# A nanobody against a DUF5049 domain from Lactobacillaceae

Target, a DUF5049 domain-containing protein or one domain of it: MNKLHKEVEELGKLRLEILQIRDTGETNMFDTKEVERLAYYYNCHRLVNLLHENPSMYLKFIMTGWFY

Starting binder, a 125-residue nanobody (VHH): QVQLVESGGGSVQAGGSLRLSCAASGSTSGIRRLGWFRQAPGKEREGVAALLTSTRSTYYANSVKGRFTVSLDNAKNTVYLQMNSLKPEDTALYYCAATENPWVASKDPNAYTYWGQGTQVTVSA

The predicted pose of the binder on its target:
């Protein structure tokens, strides 16, 4: 398993965390402060880190389905 | 356009059960979230329960968790609300609603595009 394969795997896990929060129906997914609060509550640590380190990447995923 | 028609409302004593139905017709393939709202006289419309059509993930208001169950029959394009252990405070006009946007909050009535006419639920003590 190479480094690229591990990176793709981690992005897949991050996607699942985002969709987990969406599936709760508790917040508008563009309200990043509420998404962060819920991510803490549901232990979605990858999503918390994404929102802190690169919120533009999060918003791109919400708008396009892609992180890049 | 999507049309939503509710049925199954009525009067029941506290502790009783009712099942609401919402038949969806028209251009329904784009619907991503179906929800139930209620409004009692003098109160704001509140989200009760909702369902994401792709995953069947559900949302419930805290006041109804454990008592109400939302479900979808794709073959009939019909969403149901099973209401058990009914209380007088559940008395309200119940609305079915739909949206094509899966990124919204399930409880936000402003996020829903299509609405039914409502069906009355009355729970006596």
């Amino acid at each position: 398993m190479n480094k690229l394969h591990k990176e793709v795997e981690e992005l897949g896990k991050l996607r699942l965390e985002i969709l987990q929060i969406r599936d709760t129906g508790e917040t508008n997914m563009f309200d990043t402060k509420e998404v962060e609060r819920l991510a803490y509550y549901y232990n979605c640590h990858r999503l918390v880190n994404l929102l802190h380190e690169n919120p533009s990447m999060y918003l791109k995923f919400i708008m396009t389905g892609w992180f890049y | 356009q999507v049309q939503l028609v509710e049925s199954g409302g009525g009067s029941v004593q506290a502790g009783g059960s009712l099942r609401l139905s919402c038949a969806a017709s028209g251009s329904t393939s784009g619907i991503r979230r179906l929800g139930w709202f209620r409004q009692a006289p003098g109160k704001e419309r509140e989200g009760v329960a909702a369902l994401l059509t792709s995953t069947r993930s559900t949302y419930y208001a805290n006041s109804v968790k454990g008592r109400f169950t939302v479900s979808l029959d794709n073959a009939k394009n019909t969403v149901y609300l099973q209401m058990n252990s009914l209380k007088p405070e559940d008395t309200a006009l119940y609305y079915c609603a739909a949206t094509e946007n899966p990124w919204v909050a399930s409880k936000d009535p402003n996020a829903y595009t299509y609405w039914g006419q409502g069906t009355q639920v009355t729970v006596s003590a």

The site on the target comprised helical residues, including Leu19, Arg22, Asp23 and Ile62, and a loop running from Gly25 to Phe30. All structures and changes in binding described here were predicted by computation, not measured. Residues are numbered sequentially along each chain, without an antibody numbering scheme.

In the starting complex, Trp103 of the binder's CDR3 rested against target Leu19, Arg22, Met29 and Ile62, and made a backbone hydrogen bond with Met29. Binder Ala105 lay against target Thr27, and binder Ser106 paired its backbone with that of target Gly25. From CDR2, Ser57 hydrogen-bonded to target Asp23 and Tyr59 leaned on target Glu26. From CDR1, Arg33 bonded to the backbone of target Arg22, while Arg32 sat near that residue's like charge.

Each candidate carried one mutation in the binder and was compared with the parent sequence, the best design up to that point.

## The binder's loops around target Arg22

Owing to L52R, the complex was predicted to weaken greatly. Leu52 in CDR2 had only grazed target Arg22 and Asp23, and with arginine in its place the binder could not be positioned reliably. A long, positive side chain may have been hard to accommodate beside Arg22, despite the nearby acid.

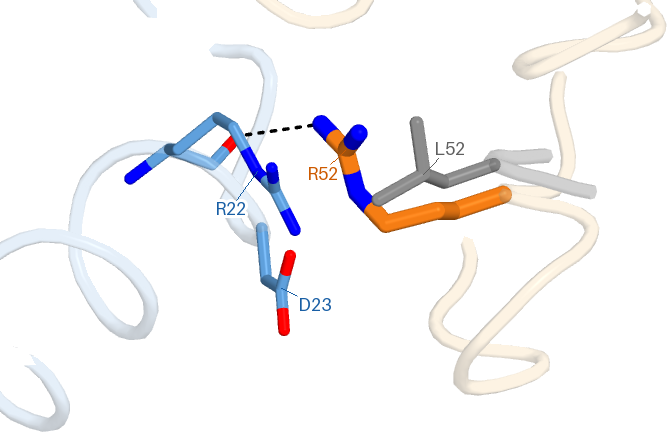
The L52R mutation near target Arg22 and Asp23, with the old side chain in gray, the new one in orange and target residues in blue. The close-ups each come from a single predicted structure, whose polar contacts are dashed; the discussion ignores those that don't recur across predictions.

When S54W was introduced, the modelled complex was far weaker. Ser54, also in CDR2, had made slight contact with target Arg22, and the mutant had no dependable binding arrangement. Tryptophan can stack against arginine, but its large ring probably did not fit here.

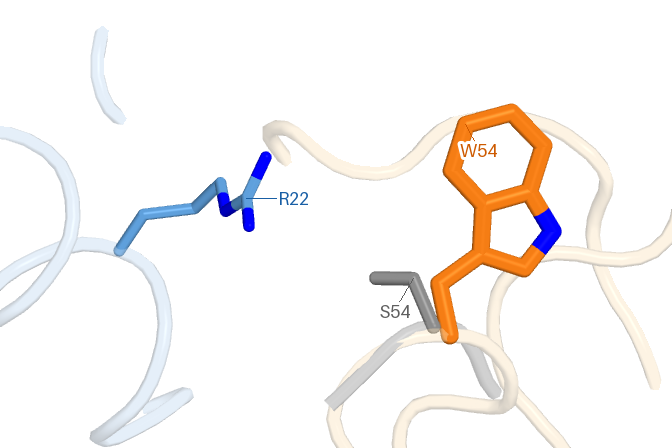
The S54W mutation beside target Arg22.

The R33N variant was expected to bind much more weakly than the parent sequence. Binder Arg33 had donated a hydrogen bond to the backbone of target Arg22, whereas asparagine left the placement of the nanobody uncertain. Asparagine is shorter and uncharged, so the loss of reach or of positive charge may have been responsible.

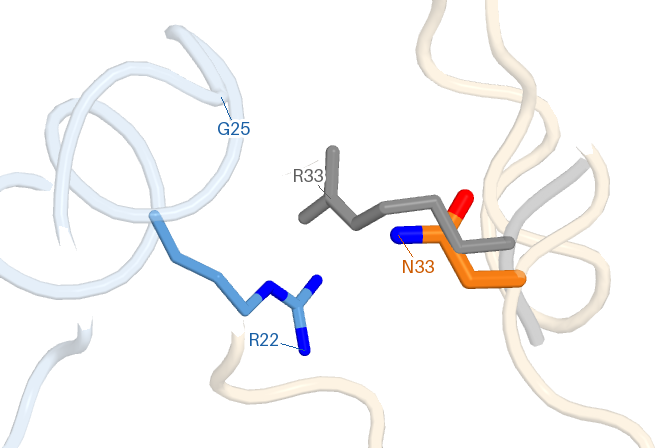
The R33N mutation with target Arg22 and Gly25.

With P102A, the predicted complex stayed about as stable as before. Proline and alanine at this CDR3 position both just brushed target Arg22, which suggested that the rigid proline ring contributed little. The starting design remained the parent sequence.

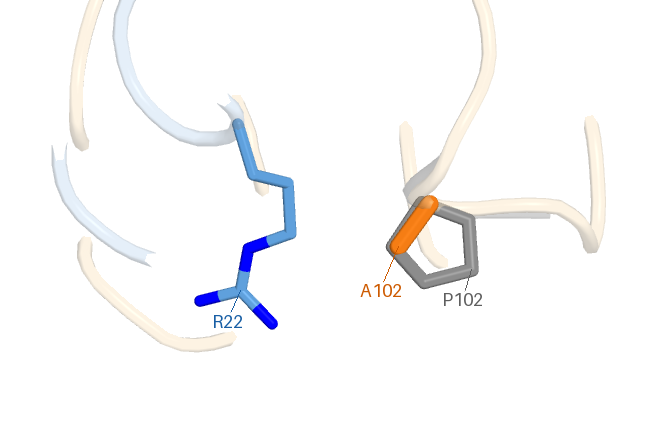
The P102A mutation near target Arg22.

## CDR3 and Tyr59 along the target loop

When A105T was introduced, the computed complex was weaker. The methyl group of binder Ala105 had fitted against target Thr27, but threonine yielded no trustworthy model of the complex. Its added hydroxyl and methyl groups may have crowded a close approach to the loop.

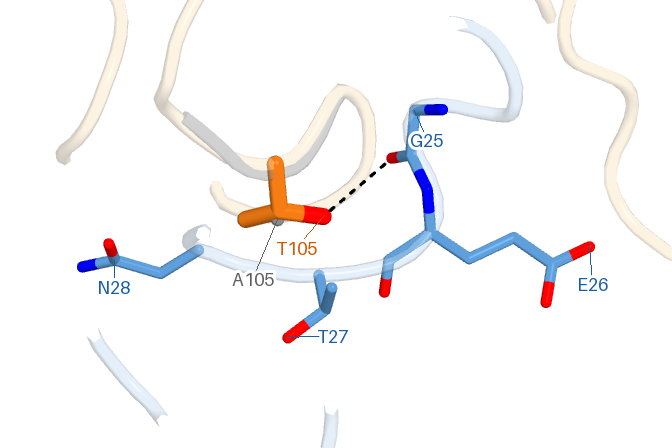
The A105T mutation against target Gly25, Glu26, Thr27 and Asn28.

The S106D variant was predicted to bind far less well than the parent sequence. Binder Ser106 had nestled against target Gly25, backbone bonded to backbone, and with aspartate no convincing arrangement emerged. A larger side chain plausibly disturbed this close fit, and a negative charge near the target's Asp23 and Glu26 could have added to the cost.

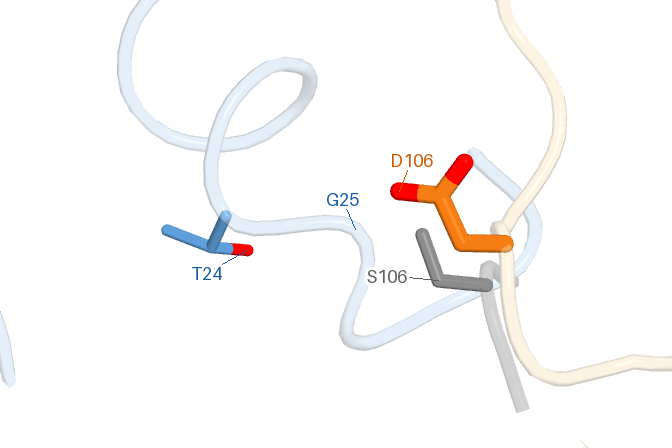
The S106D mutation next to target Thr24 and Gly25.

Owing to K107R, the modelled complex strengthened. Lys107 in CDR3 had skimmed target Gly25, and arginine extended this light contact to Glu26. Its broad guanidinium group is well suited to a glutamate, although contacts this faint did not fully explain the gain. K107R was carried forward into the parent sequence.

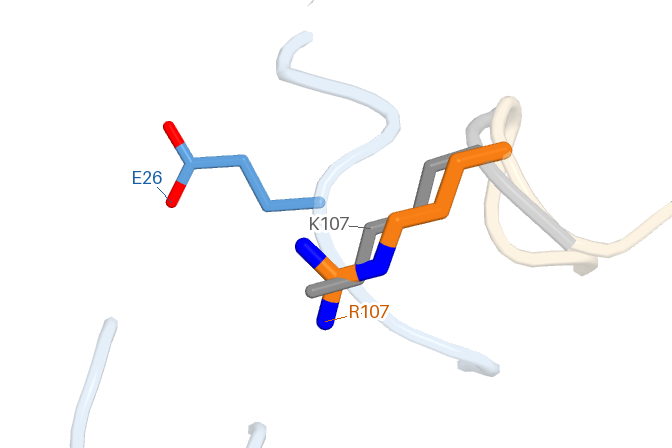
The K107R mutation near target Glu26.

When Y59F was introduced, the predicted complex was much weaker. In this parent sequence, Tyr59 of CDR2 lay at the fringe of target Thr24 and Gly25, and phenylalanine left the binding mode unresolved. The two residues differ only by a hydroxyl, which hinted at a role for that group, but no hydrogen bond to the target accounted for it.

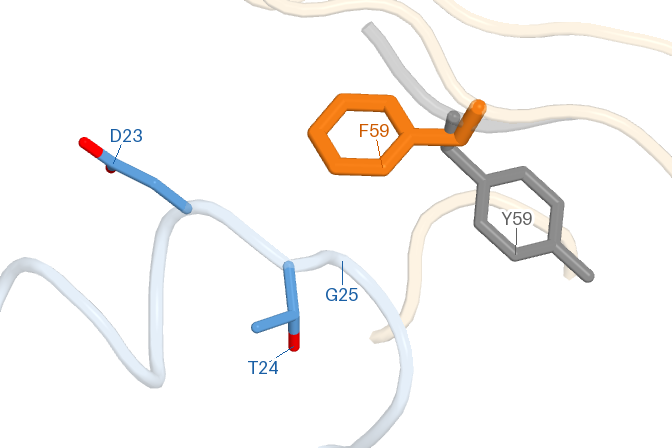
The Y59F mutation with target Asp23, Thr24 and Gly25.

The A105T variant, now made alongside Arg107, was expected to bind far more weakly than the parent sequence. Once again, alanine's contact with target Thr27 gave way to an uncertain complex. The arginine two positions along had apparently not made room for threonine.

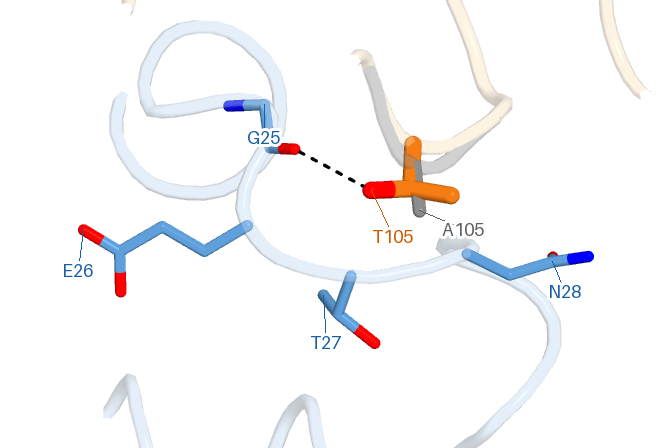
The A105T mutation in the Arg107 background, with target Gly25 through Asn28.

## CDR2 and CDR1 facing target Arg22 and Asp23

Owing to T55Y, the computed complex weakened sharply. Thr55 of CDR2 had sat at the edge of target Arg22 and Asp23, while tyrosine made no consistent contact with the target. Its hydroxyl sits at the far end of a bulky ring, probably a poor substitute for a compact polar side chain. The mutation was discarded.

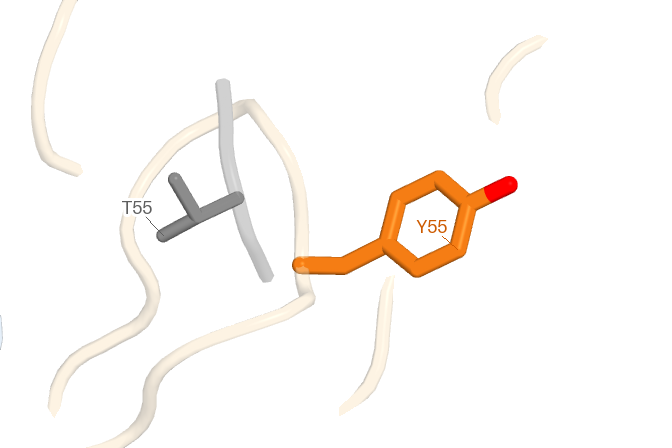
The T55Y mutation, with the old binder overlaid on the new pose and no target residue close enough to be drawn.

When R33K was introduced, the predicted complex was tighter. The hydrogen bond from binder Arg33 to the backbone of target Arg22 disappeared, and lysine only brushed target Gly25, so the contacts did not explain the improvement. Taken with R33N, the result suggested that a long, positive side chain mattered more here than that particular bond. R33K joined K107R in the parent sequence.

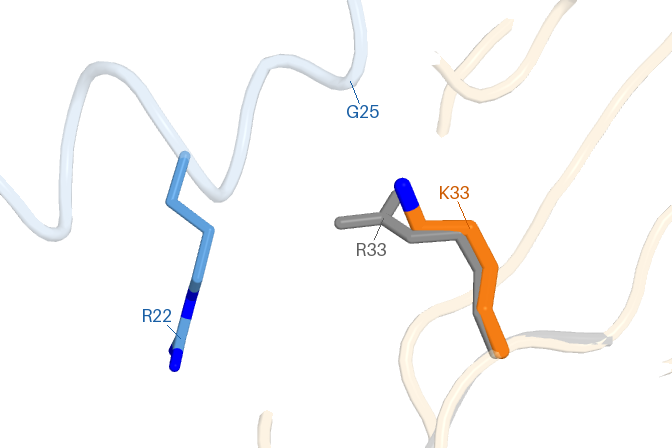
The R33K mutation with target Arg22 and Gly25.

The S54D variant was predicted to bind more strongly than the parent sequence. Where serine had scarcely reached target Arg22, aspartate formed a salt bridge with it. The neighboring binder residue, Thr55, also settled against target Asp23 and gained a hydrogen bond to it. A short acid seemed to supply the complementary charge without the bulk of the tryptophan tried earlier. S54D was retained, giving a parent sequence in which binder Arg107 also formed a salt bridge with target Glu26.

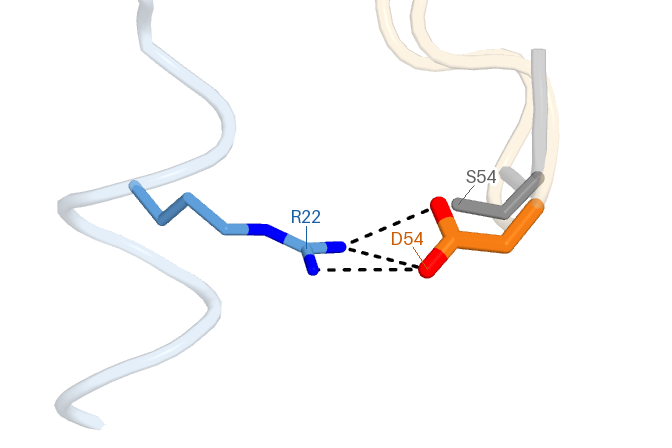
The S54D mutation beside target Arg22.

## Binder positions 105, 106 and 55 at the target loop and Asp23

Owing to S106T, the modelled complex became far weaker. Threonine still lay against target Gly25 but lacked serine's backbone hydrogen bond. Binder Ala105 also lost its contact with target Thr27, and binder Arg107 its salt bridge with target Glu26. New packing appeared elsewhere, between binder Leu52 and target Arg22 and between binder Trp103 and target Ile18 and Phe30, yet did not compensate. One extra methyl group appeared sufficient to shift CDR3 on the loop.

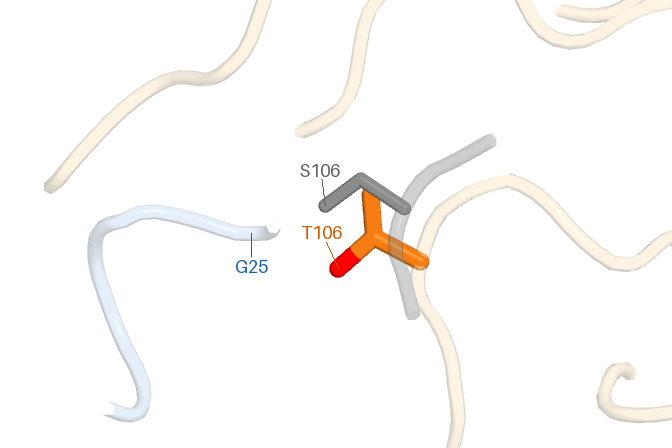
The S106T mutation against target Gly25.

When A105W was introduced, the predicted complex was much weaker. Alanine had touched only target Thr27, whereas tryptophan spread over Glu26, Thr27 and Asn28 and hydrogen-bonded to the backbone at Gly25 and Glu26. Binder Leu52 and Trp103 gained the same packing as with S106T. However, binder Ser106 lost its backbone bond to the target, and binder Arg107 lost both its salt bridge and its hydrogen bond to the backbone of target Glu26. The large ring seemed to gain its contacts by displacing more valuable ones.

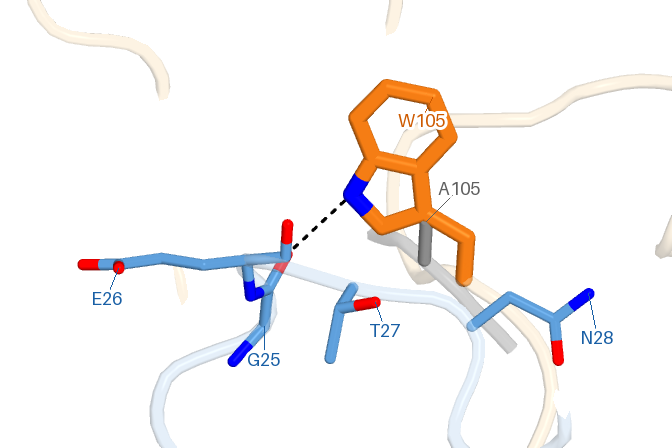
The A105W mutation over target Gly25, Glu26, Thr27 and Asn28.

The A105Y variant was expected to bind far less tightly than the parent sequence. Tyrosine likewise covered target Glu26 through Asn28, with the same extra packing from binder Leu52 and Trp103. Binder Ser106 came away from target Gly25, losing both packing and backbone pairing, and binder Arg107 no longer bonded to the backbone of target Glu26. Here too, an aromatic ring probably pried its neighbors off the loop.

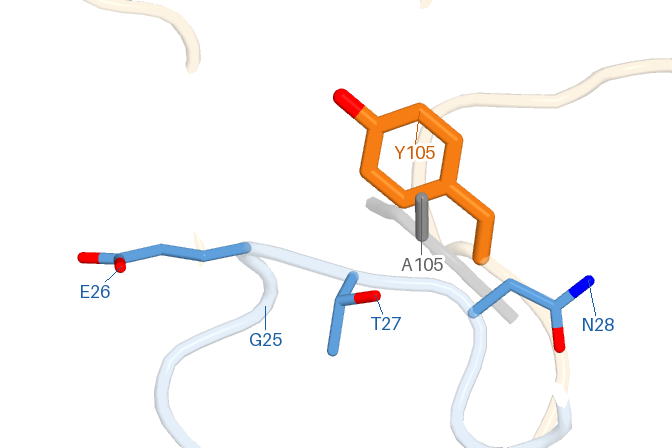
The A105Y mutation over target Gly25, Glu26, Thr27 and Asn28.

Owing to S106R, the computed complex weakened severely. Serine's snug pairing with target Gly25 was replaced by a complex that could not be modelled with assurance. Since acidic, neutral and basic replacements had all fared badly, size was a likelier constraint at this position than charge.

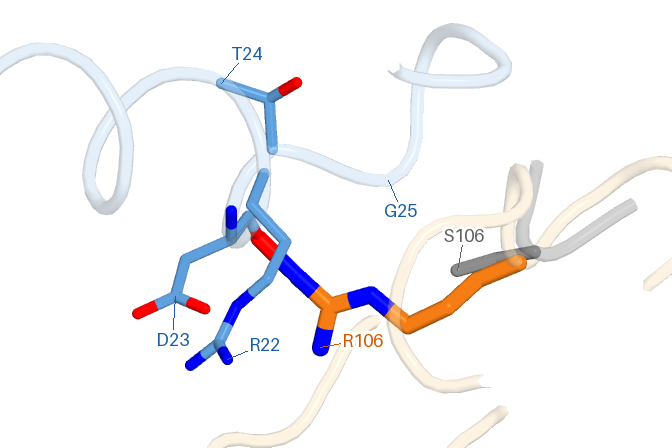
The S106R mutation with target Arg22, Asp23, Thr24 and Gly25.

When T55G was introduced, the predicted complex was far weaker. Binder Thr55 had packed against target Asp23 and hydrogen-bonded to it, but glycine kept no stable contact. Binder Leu52 and Ser57 lost their holds on Asp23 as well. Binder Arg56 instead formed a salt bridge with that residue, while bringing its positive charge close to target Arg22. Removing the side chain probably let CDR2 rearrange, and with tyrosine also disfavored, threonine appeared to offer a suitable size and polarity.

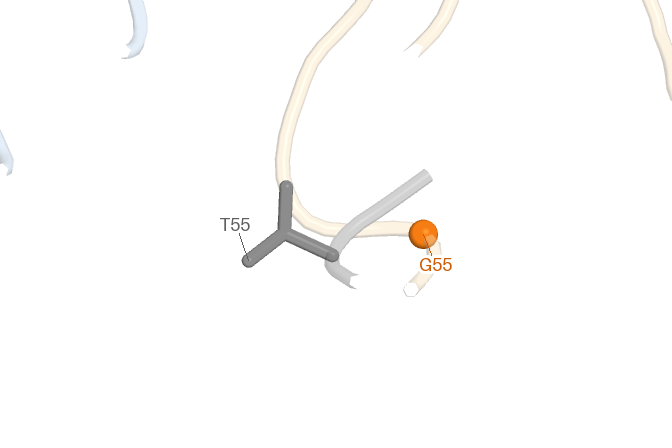
The T55G mutation, with the old binder overlaid on the new pose and no target residue near enough to be shown.

The A105S variant was predicted to bind more weakly than the parent sequence. Serine preserved the contact with target Thr27 and added a hydrogen bond to the backbone of target Gly25. Binder Arg107, however, now merely rested against target Glu26 without its salt bridge. The new bond seemed a poor exchange for the charge pair, and the parent sequence kept its alanine.

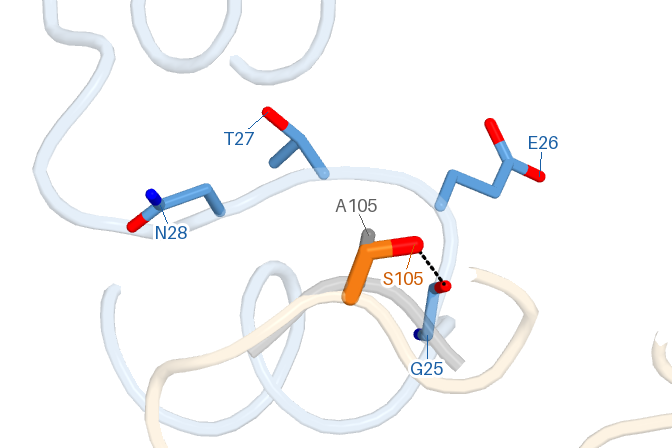
The A105S mutation against target Gly25, Glu26, Thr27 and Asn28.

## The whole interface

The best design combined K107R, R33K and S54D. It was predicted to bind far better than the starting nanobody, and its interface was modelled with confidence.

Final binder: QVQLVESGGGSVQAGGSLRLSCAASGSTSGIRKLGWFRQAPGKEREGVAALLTDTRSTYYANSVKGRFTVSLDNAKNTVYLQMNSLKPEDTALYYCAATENPWVASRDPNAYTYWGQGTQVTVSA

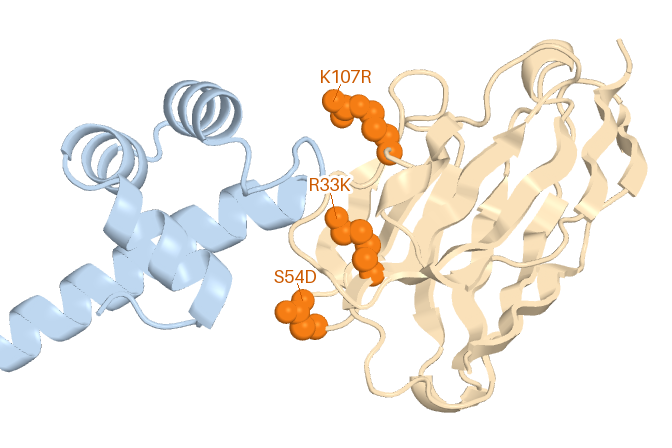
The final complex, with the target in pale blue, the binder in pale orange and the side chains that differ from the start as orange spheres.

The predictions favored a binder with complementary charges at two points, a short acid at position 54 for target Arg22 and arginine at 107 for target Glu26. Between them, target Asp23 was held by the small hydroxyl side chains of binder Thr55 and Ser57, with Leu52 packed alongside. Tyrosine was preferred to phenylalanine at binder position 59, beside target Gly25 and Glu26. At 33, lysine was favored over arginine, and both over asparagine. Binder Trp103 supplied the main hydrophobic contact, against target Leu19, Arg22, Met29 and Ile62, although no mutation tested it.

Along the target loop, the predictions favored small side chains, alanine at binder position 105 and serine at 106, which preserved the backbone pairing with target Gly25. The changes to avoid were anything larger at these two positions, arginine at 52, large rings at 54 or 55, and glycine at 55. Added contacts brought no predicted benefit when they displaced the existing hydrogen bonds and salt bridges.